# An antibody Fv against Immunity protein 35

Our target was Immunity protein 35 of a polymorphic toxin system, from Actinomycetes.

Target sequence: MNIQELSALLQSKGVPADAYSIGSDSNESYCLLLEQGSWHVYYSERGNRNEERVYTSEADACQALLDMLLRDRTVQSYMRDN

Starting Fv, with heavy chain (HC) and light chain (LC) each numbered sequentially: VH: DVQLQESGPSLVKPSQTLSLTCSVTGDSVTSGPLSWIRKFPGNRLEYMGYVGRTGHIAYNPSLKSRISITRDTSKNQYYLDLNSVTTEDTATYYCANDSYGYWGQGTLVTVSA VL: DIVLTQSPATLSVTPGNSVSLSCRASQSVSSYLHWYQQKSHESPRLLIKAASTLESGIPSRFSGSGSGTDFTLSINSVETEDFGMYFCQQDLNEFVTFGGGTKLEIK

Predicted structure:
Amino acid sequence: MNIQELSALLQSKGVPADAYSIGSDSNESYCLLLEQGSWHVYYSERGNRNEERVYTSEADACQALLDMLLRDRTVQSYMRDN
Amino acid sequence: DVQLQESGPSLVKPSQTLSLTCSVTGDSVTSGPLSWIRKFPGNRLEYMGYVGRTGHIAYNPSLKSRISITRDTSKNQYYLDLNSVTTEDTATYYCANDSYGYWGQGTLVTVSA
Amino acid sequence: DIVLTQSPATLSVTPGNSVSLSCRASQSVSSYLHWYQQKSHESPRLLIKAASTLESGIPSRFSGSGSGTDFTLSINSVETEDFGMYFCQQDLNEFVTFGGGTKLEIK
């Protein structure tokens, strides 16, 4: 799975668009971005990268972002209401 | 909607520990930052610290030697402990999910001998 | 620490007139600057998020502008319920700070 496929999948599942950011940091969002050849996945909050994981594979990073979003209780509640 | 309610003593003696509880309803304790903020006489606000969505804790550097913020996710409760209080700690204490603009009503704590 | 300096400390205004409140940061906070109102015996109320985004339920006479270090809260045609304290807050980093406040009072 690449980032284009991930973005389409997240939309199809009804994940709120403001819950994640692909390609850039966004406060209070799960982020996935490429820095110096490595894929970074984390929760951004007040300038911190919380629970950051670093991957060499785009596919592994995309799966990690998907898993983080689908296990988040606020995201789950939003998706249930839709 | 999210509702927050502060509880604890209204009077604390100098040198004791001020302990407050924030009870959160309508959301989980993992839903964004939960902050402790106080208002002094004279209408000055001070940000004390927070526990974040992932459990990250940050403290105001001026308080870090005396402050503890903890949470109990099973009870949807957050706790503030402020050690070794003085009369300068007299303030109205708020818990807040300030990223979403949800604030408790506040509780006045007076530190007096 | 990022210091937020609000000016003026007190602003006297006749209802119906418009005012602007200033908040200046000691270093850039990008757009991570928020405005609160606090009336006597009430909890703070979020008015403006991220420099310029009006919160739901806030009257359109409130607006915010600026980025970086210089920020303005504007109130067009001040109403009697608008009197009270106004605070700016930054949360660019985990060392969140408030400004000293501006008291808006009747002239």
């Amino acid at each position: 799975m690449n980032i284009q496929e991930l973005s389409a999948l997240l939309q199809s599942k009804g994940v709120p668009a403001d819950a994640y950011s692909i390609g850039s940091d966004s406060n209070e969002s799960y982020c996935l971005l490429l820095e110096q050849g490595s894929w970074h996945v984390y929760y951004s909050e007040r300038g911190n990268r919380n629970e950051e994981r670093v991957y060499t594979s785009e596919a592994d990073a995309c799966q990690a972002l998907l898993d983080m979003l689908l296990r988040d209780r606020t995201v789950q509640s939003y998706m249930r209401d839709n | 909607d999210v509702q927050l309610q502060e509880s604890g003593p209204s009077l604390v003696k100098p040198s004791q520990t001020l302990s407050l509880t924030c009870s959160v309803t309508g959301d989980s304790v993992t839903s964004g930052p939960l902050s402790w903020i106080r208002k002094f006489p004279g209408n000055r606000l001070e940000y004390m610290g927070y526990v974040g969505r992932t459990g990250h804790i940050a403290y105001n550097p001026s308080l870090k030697s005396r402050i503890s913020i903890t949470r109990d996710t099973s009870k949807n409760q957050y706790y503030l402990d402020l050690n070794s209080v003085t009369t300068e700690d007299t303030a109205t204490y708020y818990c807040a999910n300030d990223s979403y603009g949800y604030w408790g009503q506040g509780t006045l704590v007076t530190v007096s001998a | 620490d990022i210091v937020l300096t609000q000016s003026p400390a007190t602003l006297s205004v006749t209802p119906g007139n418009s005012v602007s409140l200033s908040c200046r940061a000691s270093q850039s906070v990008s757009s991570y600057l928020h405005w609160y109102q606090q009336k006597s015996h009430e909890s703070p109320r979020l008015l403006i998020k991220a420099a310029s985004t009006l919160e739901s339920g806030i009257p359109s006479r409130f607006s915010g502008s600026g980025s970086g270090t210089d920020f303005t809260l504007s109130i067009n045609s001040v109403e009697t319920e608008d009197f009270g304290m106004y605070f700016c807050q930054q949360d660019l980093n985990e060392f969140v700070t408030f400004g000293g406040g501006t008291k808006l009072e009747i002239k």

Every structure and binding outcome here was computed, not measured.

## The CDR3 loops and target E28

We began with HC S99->H / LC V96->E, in CDR-H3 and CDR-L3. Once these mutations were made, the binder was predicted to grip the target far more loosely than the starting design, which remained our incumbent, the best design so far.

HC S99 had hydrogen-bonded to target E28. The histidine packed against target D18 and E28, and hydrogen-bonded to target S29 and the backbone of D18 and N27. The new LC glutamate kept valine's contact with target R46 and added a salt bridge. But the pose shifted, taking HC P33 off target R46 and HC T54 off target Y43 and N50. Those losses may have outweighed the gains, though we couldn't blame either mutation alone.

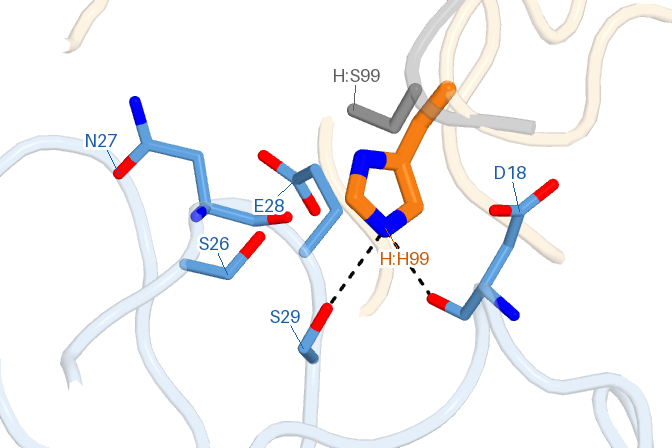
HC S99->H near target D18, N27, E28 and S29, with the old binder laid onto the new pose (old side chain gray, new orange, target residues blue). The close-ups each come from a single predicted structure, whose polar contacts are dashed; the description keeps to bonds found in a majority of the models.

Round two tried LC L92->R, in CDR-L3. Predicted binding by this variant trailed that of the incumbent. The leucine had only grazed target R46 and G47, whereas the arginine lay against target E28, forming a salt bridge and a hydrogen bond to its backbone. The binder also docked differently, so the new charge pair may have come at the price of a poorer overall fit.

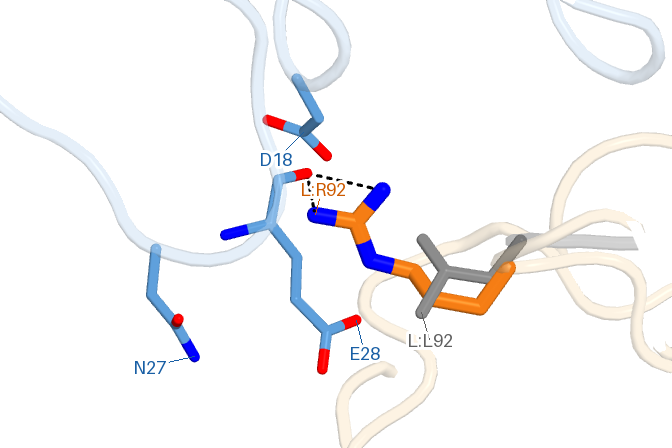
LC L92->R near target D18, N27 and E28, with the old binder laid onto the new pose.

## The heavy chain around target E45 and R46

Round three paired HC S35->R / HC Y50->L, in CDR-H1 and CDR-H2. The takeaway was that predicted binding deteriorated sharply. HC Y50 had rested against target R46, a loop residue that HC S35 just brushed. The variant couldn't be placed reliably, leaving no new contacts to inspect. Losing an aromatic wall beside that arginine could have hurt, as could bringing in another positive charge.

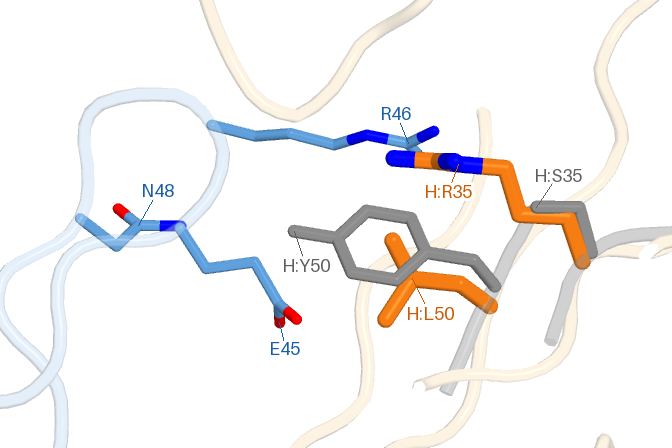
HC S35->R / HC Y50->L near target E45, R46 and N48, with the variant laid onto the earlier design's pose.

Round four set HC P33->G, in CDR-H1, against the incumbent. Of the two, the better predicted binder was the incumbent, by far. Proline had pressed against target R46, and with glycine no dependable pose emerged. Glycine lacks both proline's packing surface and its rigidity, and either might have mattered.

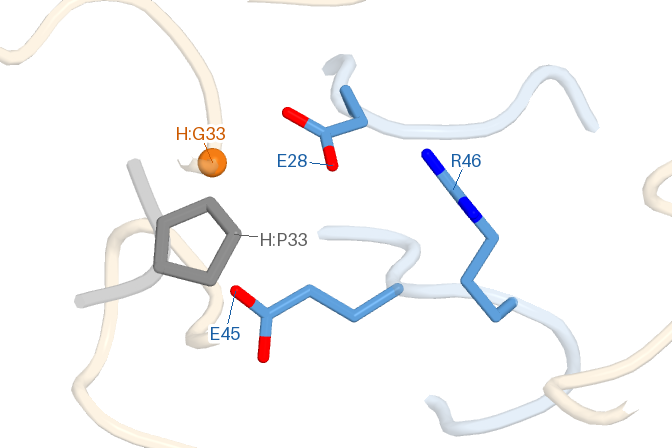
HC P33->G beside target E28, E45 and R46.

In round five, with HC D98->T in CDR-H3, the modelled binder appeared to underperform the incumbent badly. The aspartate had formed a salt bridge with target R46, which a neutral threonine cannot do. The variant's placement was uncertain, suggesting that this charge pair helped anchor the complex.

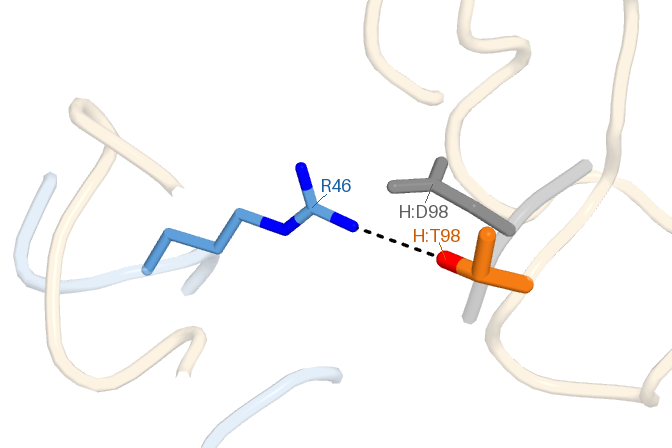
HC D98->T beside target R46.

Round six brought HC G52->F, in CDR-H2. Once it was made, the expected grip was far looser than the incumbent's. Glycine had lain just within reach of target E45, and the phenylalanine variant yielded no trustworthy pose. There was probably no room for a ring.

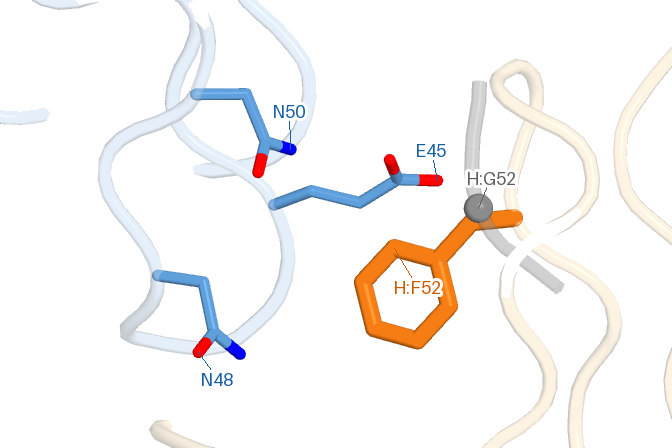
HC G52->F beside target E45, N48 and N50.

## CDR-H1 and target T74

Round seven tried HC S31->T, and its predicted binding resembled the incumbent's. Serine had skimmed T74, in a target helix, while threonine, with its extra methyl group, packed against it. That contact apparently added little, and the serine stayed.

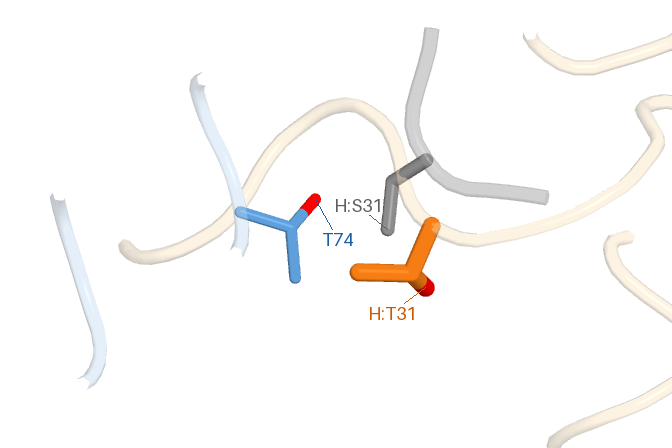
HC S31->T beside target T74.

For round eight, HC S31->P / HC G32->I, the takeaway was that computed binding deteriorated. The proline's backbone hydrogen-bonded to target T74, but the isoleucine lost glycine's faint contact with target E45. The pose moved, bringing new contacts such as HC Y100 against target D18, while HC P33 left target R46 and HC T54 left target N50 and E51. That displacement may have been the cost. Our incumbent was still the starting design.

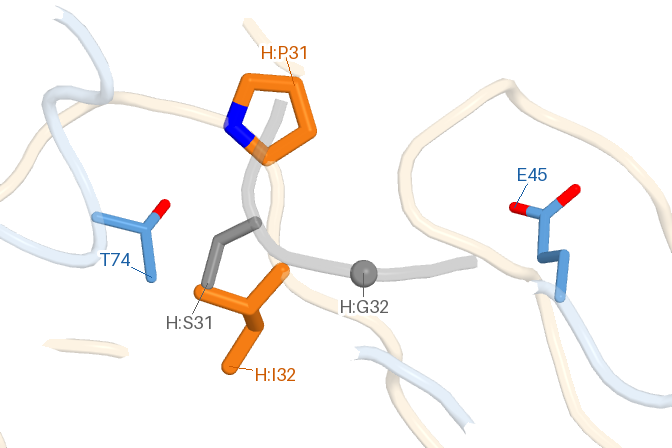
HC S31->P / HC G32->I beside target E45 and T74.

## The rim of the interface

In round nine, with LC E55->L in CDR-L2, the modelled binder appeared to outbind the incumbent, and it took over that role. Neither side chain had a lasting contact with the target, and LC E94 even lost its backbone hydrogen bond to target R46. The contacts didn't explain this gain.

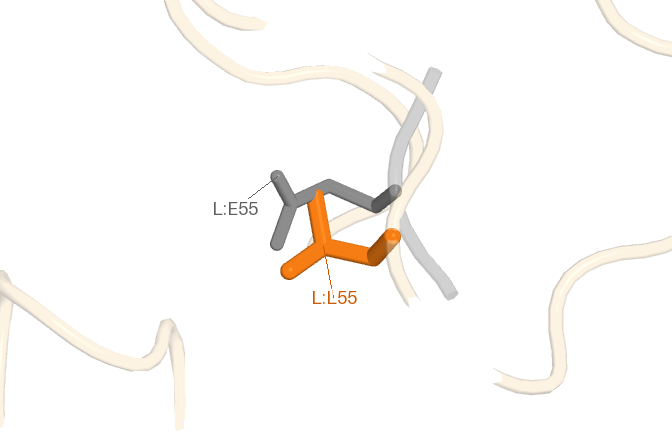
LC E55->L, with no target residue close enough to be drawn.

Round ten added LC L92->W. Between this variant and the new incumbent, the better predicted binder was the incumbent. Tryptophan, like leucine, only brushed target R46 and G47, and the backbone bond between LC E94 and target R46 returned. The extra bulk bought no closer packing, but the reason for the decline was unclear.

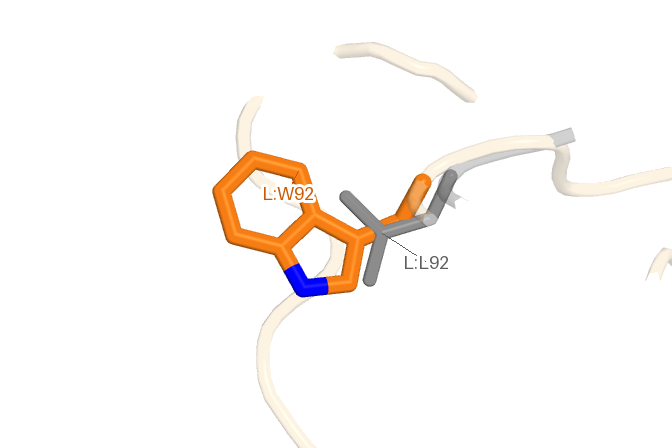
LC L92->W, with no target residue near enough to show.

Round eleven combined HC Y100->R / LC Y32->S, in CDR-H3 and CDR-L1. Once both were made, the binder was predicted to grip more tightly than the incumbent, so both were carried forward.

HC position 100 had no consistent target contact as either tyrosine or arginine. The LC serine gave up tyrosine's packing against target N27, and HC P33 lost a contact with target E45. None of this accounted for the improvement, and neither mutation could take the credit alone.

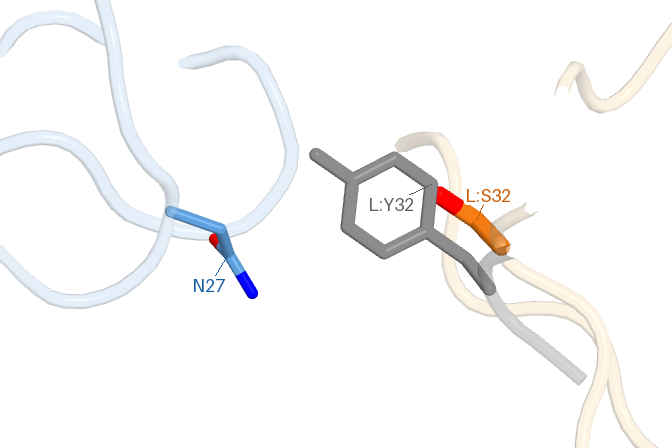
LC Y32->S beside target N27.

## CDR-H1 and the CDR3 loops

Round twelve tried HC P33->L / HC R100->Y. This variant's computed binding trailed the incumbent's, and it was set aside. Leucine kept proline's contacts with target E28 and R46 and added E45, while the restored tyrosine grazed target T74. Hydrogen bonds also appeared from HC R53 to target T74 and from HC T54 to target N50. So added contacts were a poor guide here. Losing proline's stiffness or arginine's charge may have mattered more.

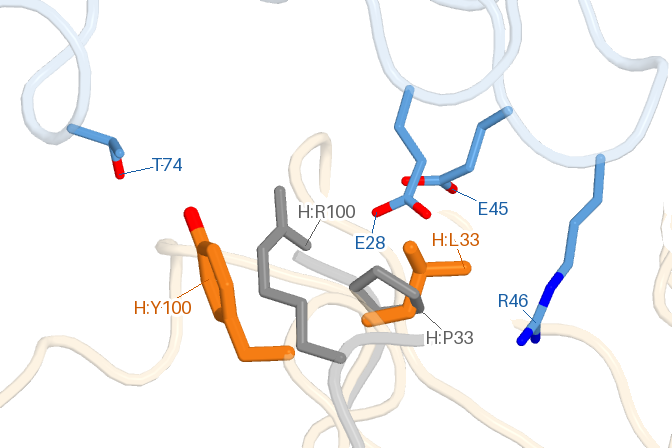
HC P33->L / HC R100->Y near target E28, E45, R46 and T74.

For round thirteen, LC E94->Q in CDR-L3, the takeaway was that predicted binding held steady, so the incumbent stayed. By then, the glutamate again had its backbone-to-backbone hydrogen bond with target R46, alongside a hydrogen bond to target N48. Glutamine kept both, suggesting that the negative charge was dispensable.

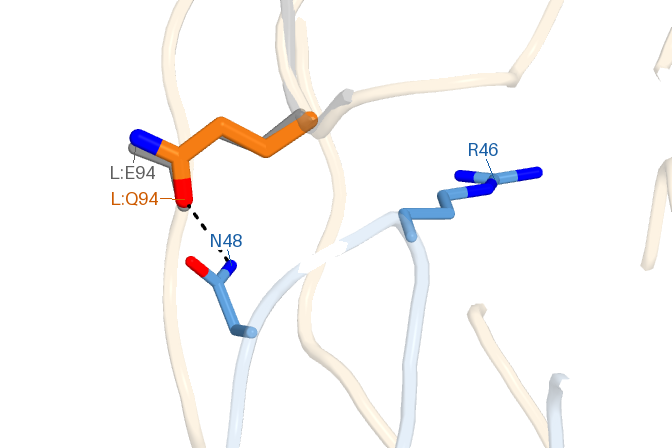
LC E94->Q beside target R46 and N48.

Round fourteen tested HC G32->I by itself. Of the two designs, the incumbent was the far better predicted binder. As in round eight, isoleucine lost glycine's light touch on target E45, and HC P33 came away from target R46. HC T54 also left target Y43 and E51. New hydrogen bonds, from HC R53 to target Y30 and from HC R100 to the backbone of target E28, evidently didn't compensate. A branched side chain probably distorted a loop that relied on glycine.

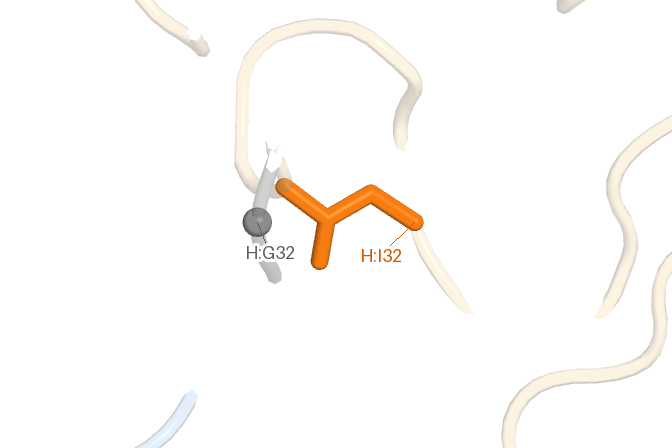
HC G32->I, with no target residue close enough to be drawn.

In round fifteen, with HC L34->W in CDR-H1, the modelled binder appeared to outbind the incumbent, and the mutation was kept. Neither residue touched the target consistently. Tryptophan might have supported the loop from within the antibody, but the contacts offered no explanation.

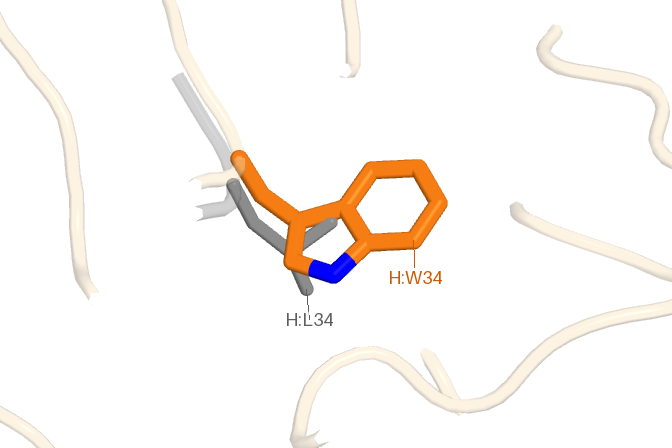
HC L34->W, with no target residue near enough to show.

## The interface as a whole

The best design overall carried HC L34->W / HC Y100->R / LC Y32->S / LC E55->L, and was predicted to bind far better than the start. In its confidently modelled interface, HC R100 formed a salt bridge with target E28, a contact not seen when that mutation first came in.

Final sequence: VH: DVQLQESGPSLVKPSQTLSLTCSVTGDSVTSGPWSWIRKFPGNRLEYMGYVGRTGHIAYNPSLKSRISITRDTSKNQYYLDLNSVTTEDTATYYCANDSRGYWGQGTLVTVSA VL: DIVLTQSPATLSVTPGNSVSLSCRASQSVSSSLHWYQQKSHESPRLLIKAASTLLSGIPSRFSGSGSGTDFTLSINSVETEDFGMYFCQQDLNEFVTFGGGTKLEIK

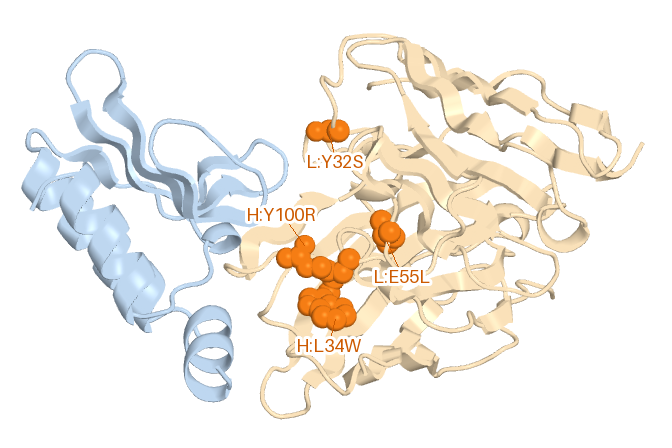
The whole final complex, with the target pale blue, the binder pale orange and side chains that differ from the start as orange spheres.

So what did this target want? Above all, the predictions favored a pocket for target R46. Acidic HC D98 and LC D91 met its charge, aromatic HC Y50 and compact HC P33 and LC V96 formed the walls, and HC Y47 and the backbone of LC E94 supplied hydrogen bonds.

Around that pocket, the favored design used a long, basic HC R53 to pair with target D72, pack against target Y43 and T74, and make a backbone hydrogen bond with target E45. Small HC T54 fitted against target Y43, N50 and E51. Target N48 took hydrogen bonds from HC H56 and from glutamate or glutamine at LC 94, while target E28 met polar HC S99 and basic HC R100.

The predictions argued against bulk at HC G32, HC G52 and LC L92, against stripping the ring from HC P33 or the charge from HC D98, and against new contacts that came with a displaced pose. They favored leaving the pocket intact and tuning its surroundings, as with tryptophan at HC 34 and leucine at LC 55.